Student: The target is a bacterial PemK/MazF family toxin from a type II toxin-antitoxin system.

Target sequence: MNKGEVWFVEFPLEEDESKSINRPVIVLDENILGVLSVKITKHKARKEDPYDIPIIYWEEASLRLASTARVSKVTLLTKDSFIFKIGNLHPDDLSRIEDMYRKFLKDNGAI

Starting minibinder sequence: DIEDKFLLLLGALIIARKKSKKKKDKKLIRLYASLVKMASKAYKKGEITEKTYNRILSEYKKVQ

A model of the two together, with the target as the first chain:
Amino acid sequence: MNKGEVWFVEFPLEEDESKSINRPVIVLDENILGVLSVKITKHKARKEDPYDIPIIYWEEASLRLASTARVSKVTLLTKDSFIFKIGNLHPDDLSRIEDMYRKFLKDNGAI
Amino acid sequence: DIEDKFLLLLGALIIARKKSKKKKDKKLIRLYASLVKMASKAYKKGEITEKTYNRILSEYKKVQ
Repeated sequence: MNKGEVWFVEFPLEEDESKSINRPVIVLDENILGVLSVKITKHKARKEDPYDIPIIYWEEASLRLASTARVSKVTLLTKDSFIFKIGNLHPDDLSRIEDMYRKFLKDNGAI
Repeated sequence: DIEDKFLLLLGALIIARKKSKKKKDKKLIRLYASLVKMASKAYKKGEITEKTYNRILSEYKKVQ
């Protein structure tokens, strides 16, 4: 998996990590710890979550609907969670999402 | 940049810790331990600063 790829994955539920729901994600980085991934949802970006980023070029990424990257829902997934590749995120969308991820980490005292 | 990658991974684990509802989250503890091991090797090679290595150690202590 490479940075900027969009994949359909088994995504663990926040309430019970032994359960999952299948959904698209954006790959930010693959390493020996796992695959750093950002949740994609069909819901519109919410005002109450400043880390929601609308995916402008969702059609070029082969997503079926206008979609939102929920940067606050970043997760480290195992390779076994990855089912199939959907497409590649447009570079402009990837840049915005990466910038927001750094801001999210900074706001939380992580960097 | 290798140091930047370590900081981004550390950030993801910090967020996971804040979301964890478990008192002693064994999966999270193992991920931090693996990151510490990798960071130790990177530090000895001069690929990350002492500041970054010590930050990773400090965050690991919080989950034990």

All structures and binding effects discussed here are computed, not measured.

What happens when the binder takes Lys5Arg and Leu13Trp, both in helix 1?

Tutor: Computed binding goes down, so the starting design remains our template, the basis for further mutations. Arg5 keeps lysine's salt bridge to target Asp29 and adds a hydrogen bond to the backbone of target Glu30. However, Trp13 loses leucine's faint contact with target Leu76, and binder Leu8 and Ile15 lose packing against target Arg102 and Asn108, respectively. This variant alone cannot separate the two mutations.

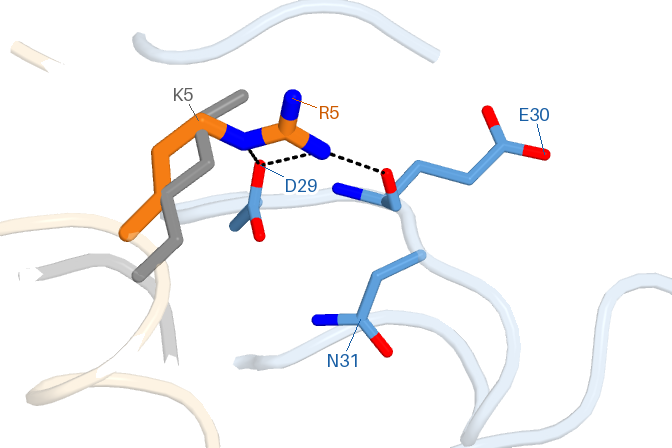
Lys5Arg near target Asp29, Glu30 and Asn31, with the old side chain gray, the new one orange and target residues blue. The close-ups each come from a single predicted structure, whose polar contacts are dashed; a bond that most other predictions lack is treated as absent in the text.

Student: What about Ile15Tyr, further along helix 1?

Tutor: Predicted affinity falls. Isoleucine rests against target Phe104 and Asn108. Tyrosine keeps Phe104 and reaches target Ser72 and Lys73, but binder Lys18 and Lys19 lose their hydrogen bonds to the target backbone. The larger ring may gain its contacts at its neighbors' expense, and Ile15 stays.

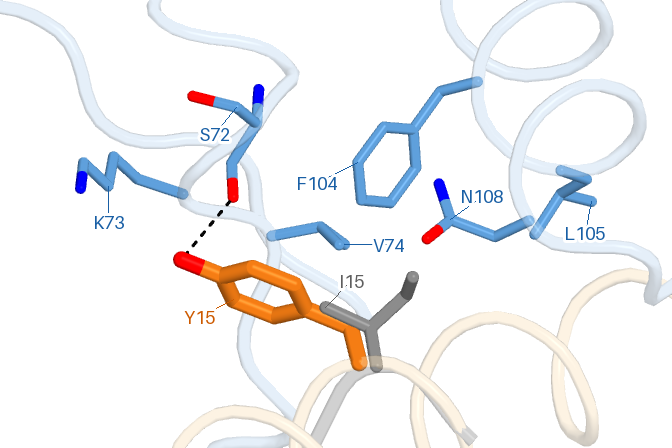
Ile15Tyr among target Ser72, Lys73, Phe104 and Asn108.

Student: How do Gly11Leu, Ala12Leu and Ile14Phe fare together?

Tutor: They are predicted to impair binding severely. In the template, Gly11 and Ala12 sit lightly against target Tyr101 and Leu105, and Ile14 meets target Ala110. Enlarging all three could crowd this face of helix 1, but there is no reliable model of the complex to show it.

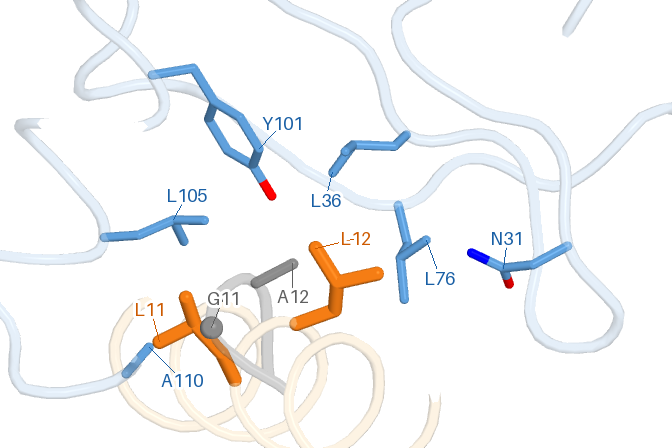
Gly11Leu and Ala12Leu near target Leu36, Tyr101, Leu105 and Ala110.

Student: And Gly11Phe alone?

Tutor: Computed binding goes down sharply, again without a dependable bound structure. Glycine, which has only a hydrogen for a side chain, lies near target Tyr101, Leu105 and Ala110. The helix probably approaches too closely here to fit a ring.

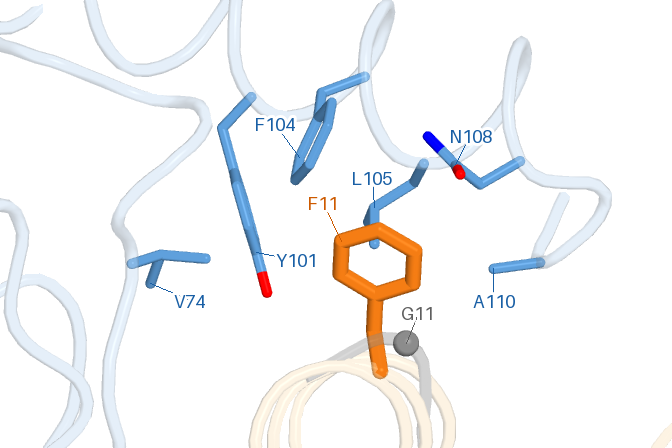
Gly11Phe with target Tyr101, Phe104, Leu105 and Ala110.

Student: What does Lys19Arg in helix 1 do alongside Leu31Phe in helix 2?

Tutor: Predicted affinity is about the same, so the template stands. Arg19 retains lysine's hydrogen bond to the backbone of target Ser72, adds one to Val74 and lies against Lys73. Phe31 keeps target Leu76 and also reaches Leu33. Both mutations preserve their position's general chemistry, and the extra contacts bring no evident gain.

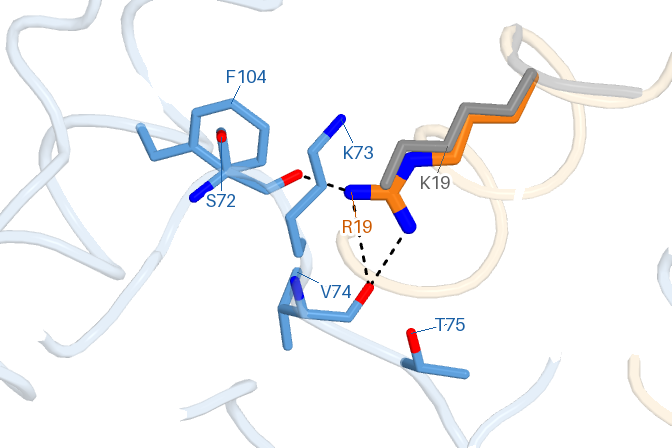
Lys19Arg beside target Ser72, Lys73 and Val74.

Student: What about Leu9Met in helix 1 with Arg55Glu in helix 3?

Tutor: That pair lowers computed binding. Met9 stays against target Leu33 but trades Leu76 for the polar Asn31. Glu55 loses arginine's hydrogen bond to the backbone of target Gly109, as expected of a carboxylate that cannot donate one. Either change could be responsible, and neither is kept.

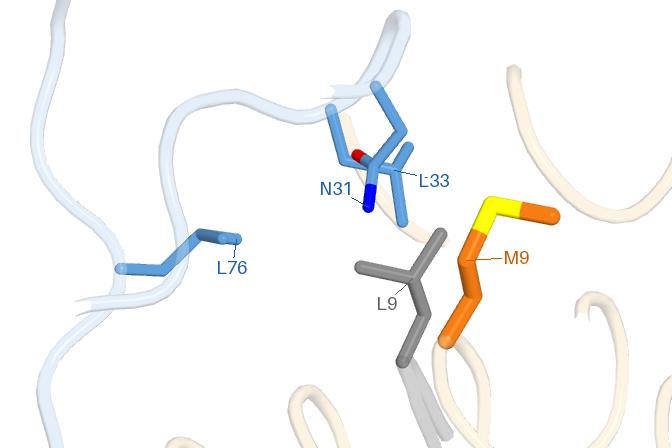
Leu9Met near target Asn31, Leu33 and Leu76.

Student: How does the variant with Asp4Glu and Ser34Asp do?

Tutor: Predicted affinity rises, and it becomes the template. Early in helix 1, Glu4 maintains the salt bridge to target Arg102 with a longer reach. In helix 2, Asp34 settles against target Leu33, which serine only grazes. Either could help, even though binder Leu8 loses its packing with Arg102.

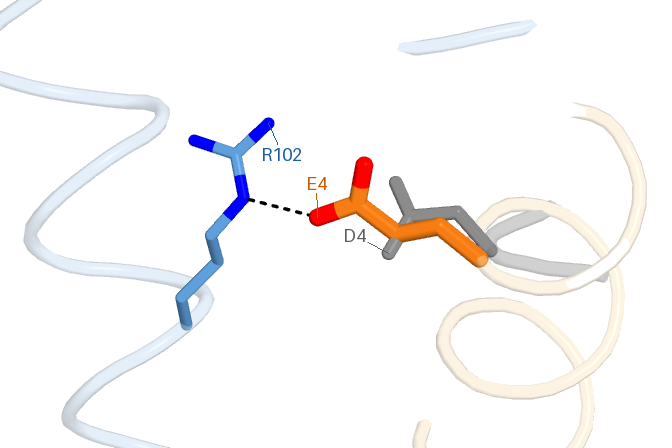
Asp4Glu next to target Arg102.

Student: What follows from Leu9Gly, Ala12Gly and Leu35Tyr?

Tutor: A steep fall in predicted affinity, with no trustworthy placement of the binder. The template's Leu9 and Leu35 both cover target Leu33, and Ala12 lies near target Leu36. The glycines remove nonpolar surface and may loosen helix 1, while tyrosine may fit poorly, but these are only inferences.

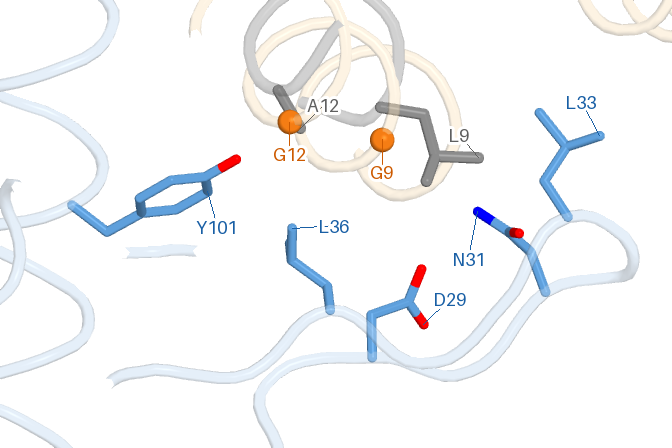
Leu9Gly and Ala12Gly with target Leu33, Leu36 and Tyr101.

Student: And Lys19Glu with Asp34Glu?

Tutor: Computed binding goes down a long way. Glu34 still meets target Leu33, whereas Glu19 loses the hydrogen bond to the backbone of target Ser72. Replacing a positive donor with an acid at position 19 looks the likelier cause, though it is not isolated here.

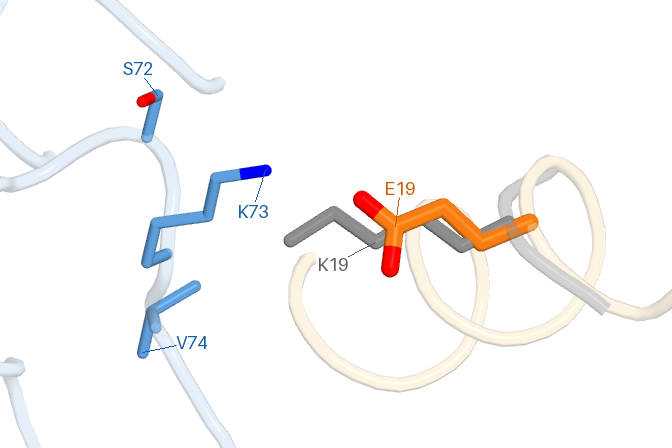
Lys19Glu beside target Ser72, Lys73 and Val74.

Student: What does Lys19Asp do by itself?

Tutor: It is predicted to impair binding greatly, so Lys19 stays. Aspartate loses target Ser72 and finds no lasting partner. Binder Lys18 and Arg55 also lose their hydrogen bonds to the backbone at target Asn108 and Ala110. Although other contacts appear, a short acid here seems to unsettle the wider interface.

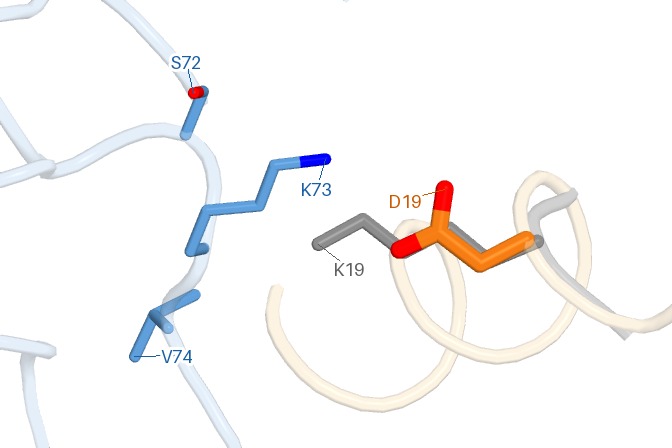
Lys19Asp near target Ser72, Lys73 and Val74.

Student: How about Lys5Arg alone?

Tutor: Computed binding goes up, and Arg5 joins the template. In this background Lys5 has no persistent contact, while arginine's long side chain and broad charged tip form a salt bridge with target Asp29. That casts suspicion on Leu13Trp in the earlier pairing, although the templates differ.

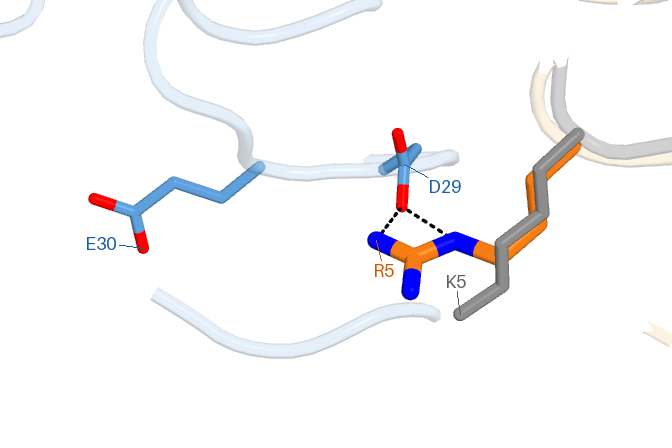
Lys5Arg with target Asp29 and Glu30.

Student: What happens with Leu13Met and Leu31Pro?

Tutor: Predicted affinity hardly moves, and neither is adopted. Position 13 exchanges a glancing contact with target Leu76 for one with Leu33. Pro31 gives up leucine's packing against both and merely brushes Leu33. Since proline also tends to disturb helices, the contacts do not explain this tolerance.

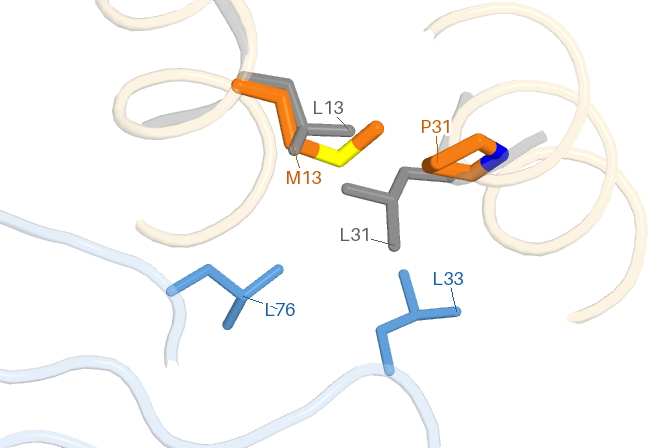
Leu13Met and Leu31Pro near target Leu33 and Leu76.

Student: And Arg5Tyr, Leu7Val and Lys19Asp, all in helix 1?

Tutor: Predicted affinity falls steeply. Tyr5 hydrogen-bonds to target Asp29 but cannot pair charges with it. Val7 gains packing against target Ile111, while Asp19 again loses target Ser72, and binder Leu8 loses its hold on target Tyr101. Lys19Asp might suffice to explain the fall, so the other two are hard to judge.

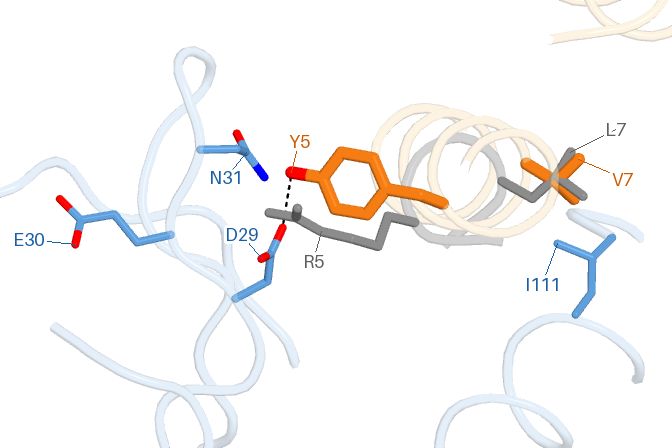
Arg5Tyr and Leu7Val with target Asp29, Glu30 and Ile111.

Student: What do Gly11Ser, Leu13Ile and Ile15Phe do?

Tutor: They lower computed binding drastically, leaving the bound arrangement uncertain. The template's Ile15 nestles against target Phe104, Leu105 and Asn108, whereas Leu13 is peripheral. A larger residue at 11 and a ring at 15 both echo earlier losses, so crowding is plausible, but no single mutation can be blamed.

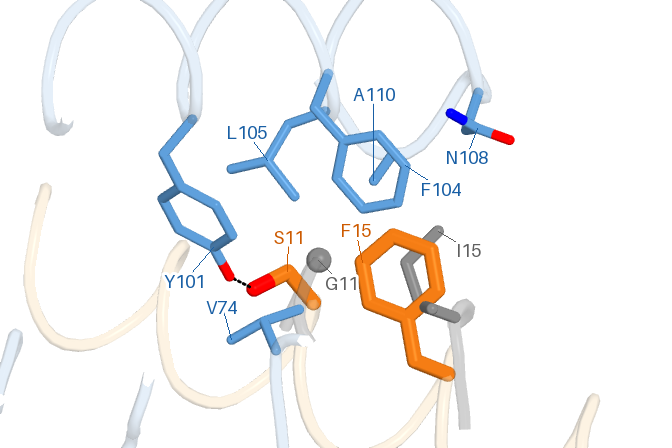
Gly11Ser and Ile15Phe among target Tyr101, Phe104, Leu105 and Asn108.

Student: What about Ala12Phe in helix 1, with Tyr32Phe and Ala39Gly in helix 2?

Tutor: This variant is predicted to improve binding, and all three mutations enter the template. Where alanine only skims the surface, Phe12 packs against target Leu36, Val74, Thr75 and Leu76, a largely nonpolar patch suited to a ring. Binder positions 32 and 39 make no stable target contact before or after, so Phe12 is the likely contributor, though indirect effects remain possible.

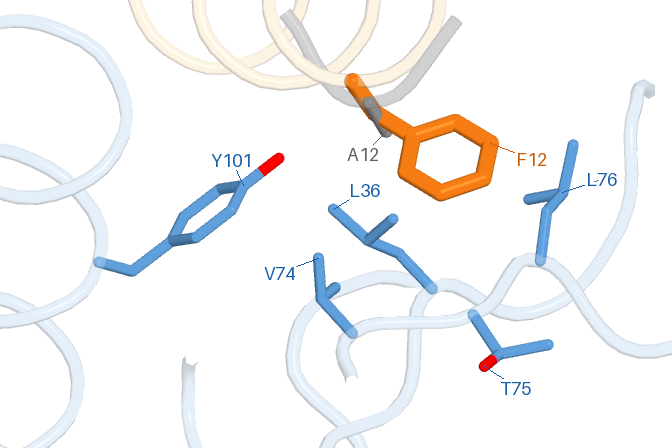
Ala12Phe beside target Leu36, Val74, Thr75 and Leu76.

Student: How do Arg5Lys, Phe12Ala and Ser58Lys fare?

Tutor: Computed binding goes down, and the template is retained. Lys5 loses the salt bridge to target Asp29 and the hydrogen bond to Glu30, and Ala12 gives up the ring's packing. Position 58, in helix 3, engages no target residue either way. This supports Arg5 and Phe12 without separating their contributions.

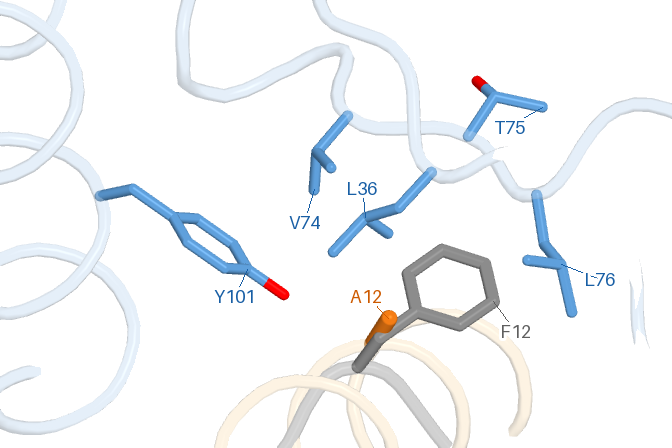
Phe12Ala near target Leu36, Val74, Thr75 and Leu76.

Student: What does Ile2Thr do?

Tutor: Predicted affinity is essentially unchanged, and Ile2 stays. Neither side chain holds on to the target from the start of helix 1, which probably explains why polarity matters little here.

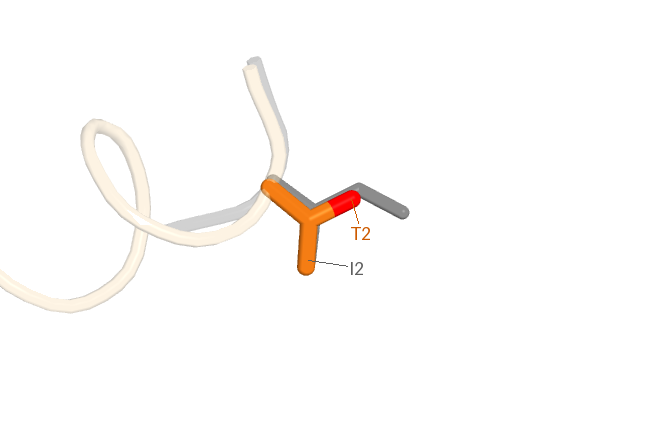
Ile2Thr, with no target residue close enough to be drawn.

Student: And Glu4Lys, Lys19Tyr and Leu31Met?

Tutor: Together they are predicted to impair binding badly. Lys4 loses the salt bridge to target Arg102 and may be repelled by it. Tyr19 hydrogen-bonds to target Asn108, replacing lysine's now marginal contact with Ser72, and Met31 sits more loosely on target Leu76. The charge reversal is a plausible cause, but it is not isolated.

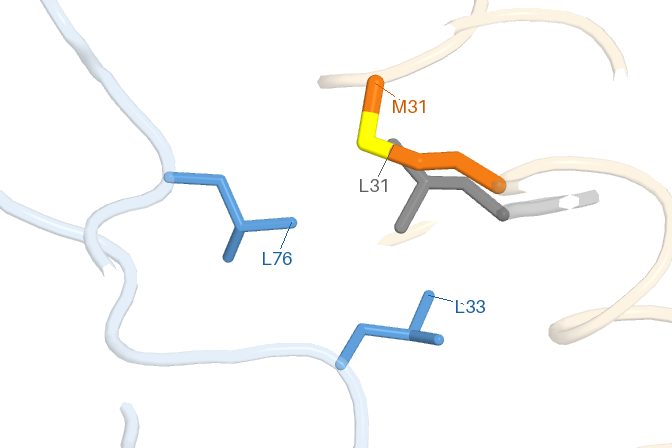
Leu31Met near target Leu33 and Leu76.

Student: Which design is best overall?

Tutor: The template carrying Asp4Glu, Lys5Arg, Ala12Phe, Tyr32Phe, Ser34Asp and Ala39Gly. Its computed binding is far better than the starting design's, and its interface is modelled with confidence.

Final sequence: DIEERFLLLLGFLIIARKKSKKKKDKKLIRLFADLVKMGSKAYKKGEITEKTYNRILSEYKKVQ

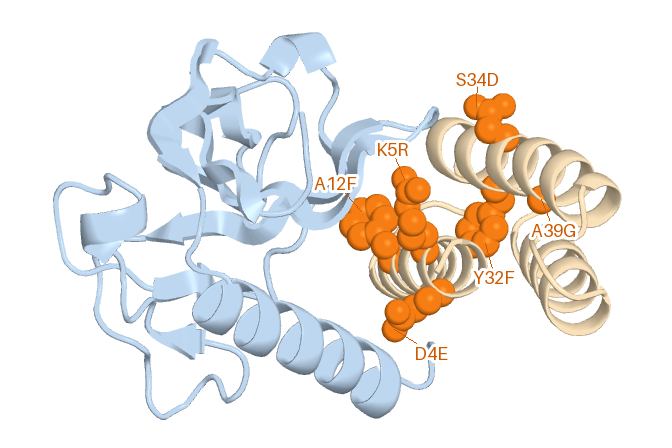
The final complex, with the target pale blue, the binder pale orange and side chains that differ from the start as orange spheres.

Student: So what does this target want from a binder?

Tutor: The predictions favor a closely fitted nonpolar face on helix 1. Binder Leu8 meets target Tyr101, Phe12 covers the patch around target Leu36 and Val74, Ile14 meets target Ala110, and Ile15 rests on target Phe104 and Asn108. Size preferences are local: glycine is favored at 11, right beside a ring at 12. Binder Leu9, Asp34 and Met38 gather around target Leu33, while binder positions 2 and 31 appear tolerant.

Around that face, they favor an acid at binder position 4 for target Arg102 and arginine at 5 for target Asp29. Binder Lys18 and Arg55 donate hydrogen bonds to the target backbone at Asn108 and Ala110. Position 19 seems to prefer lysine or arginine, even though its contact with target Ser72 is faint in the final model.

They argue most directly against bulk at 11, an acid at 19 and tyrosine at 15. Lysine at 4, glutamate at 55, tryptophan at 13 and glycines at 9 and 12 also look unfavorable, though only on the evidence of combined mutations.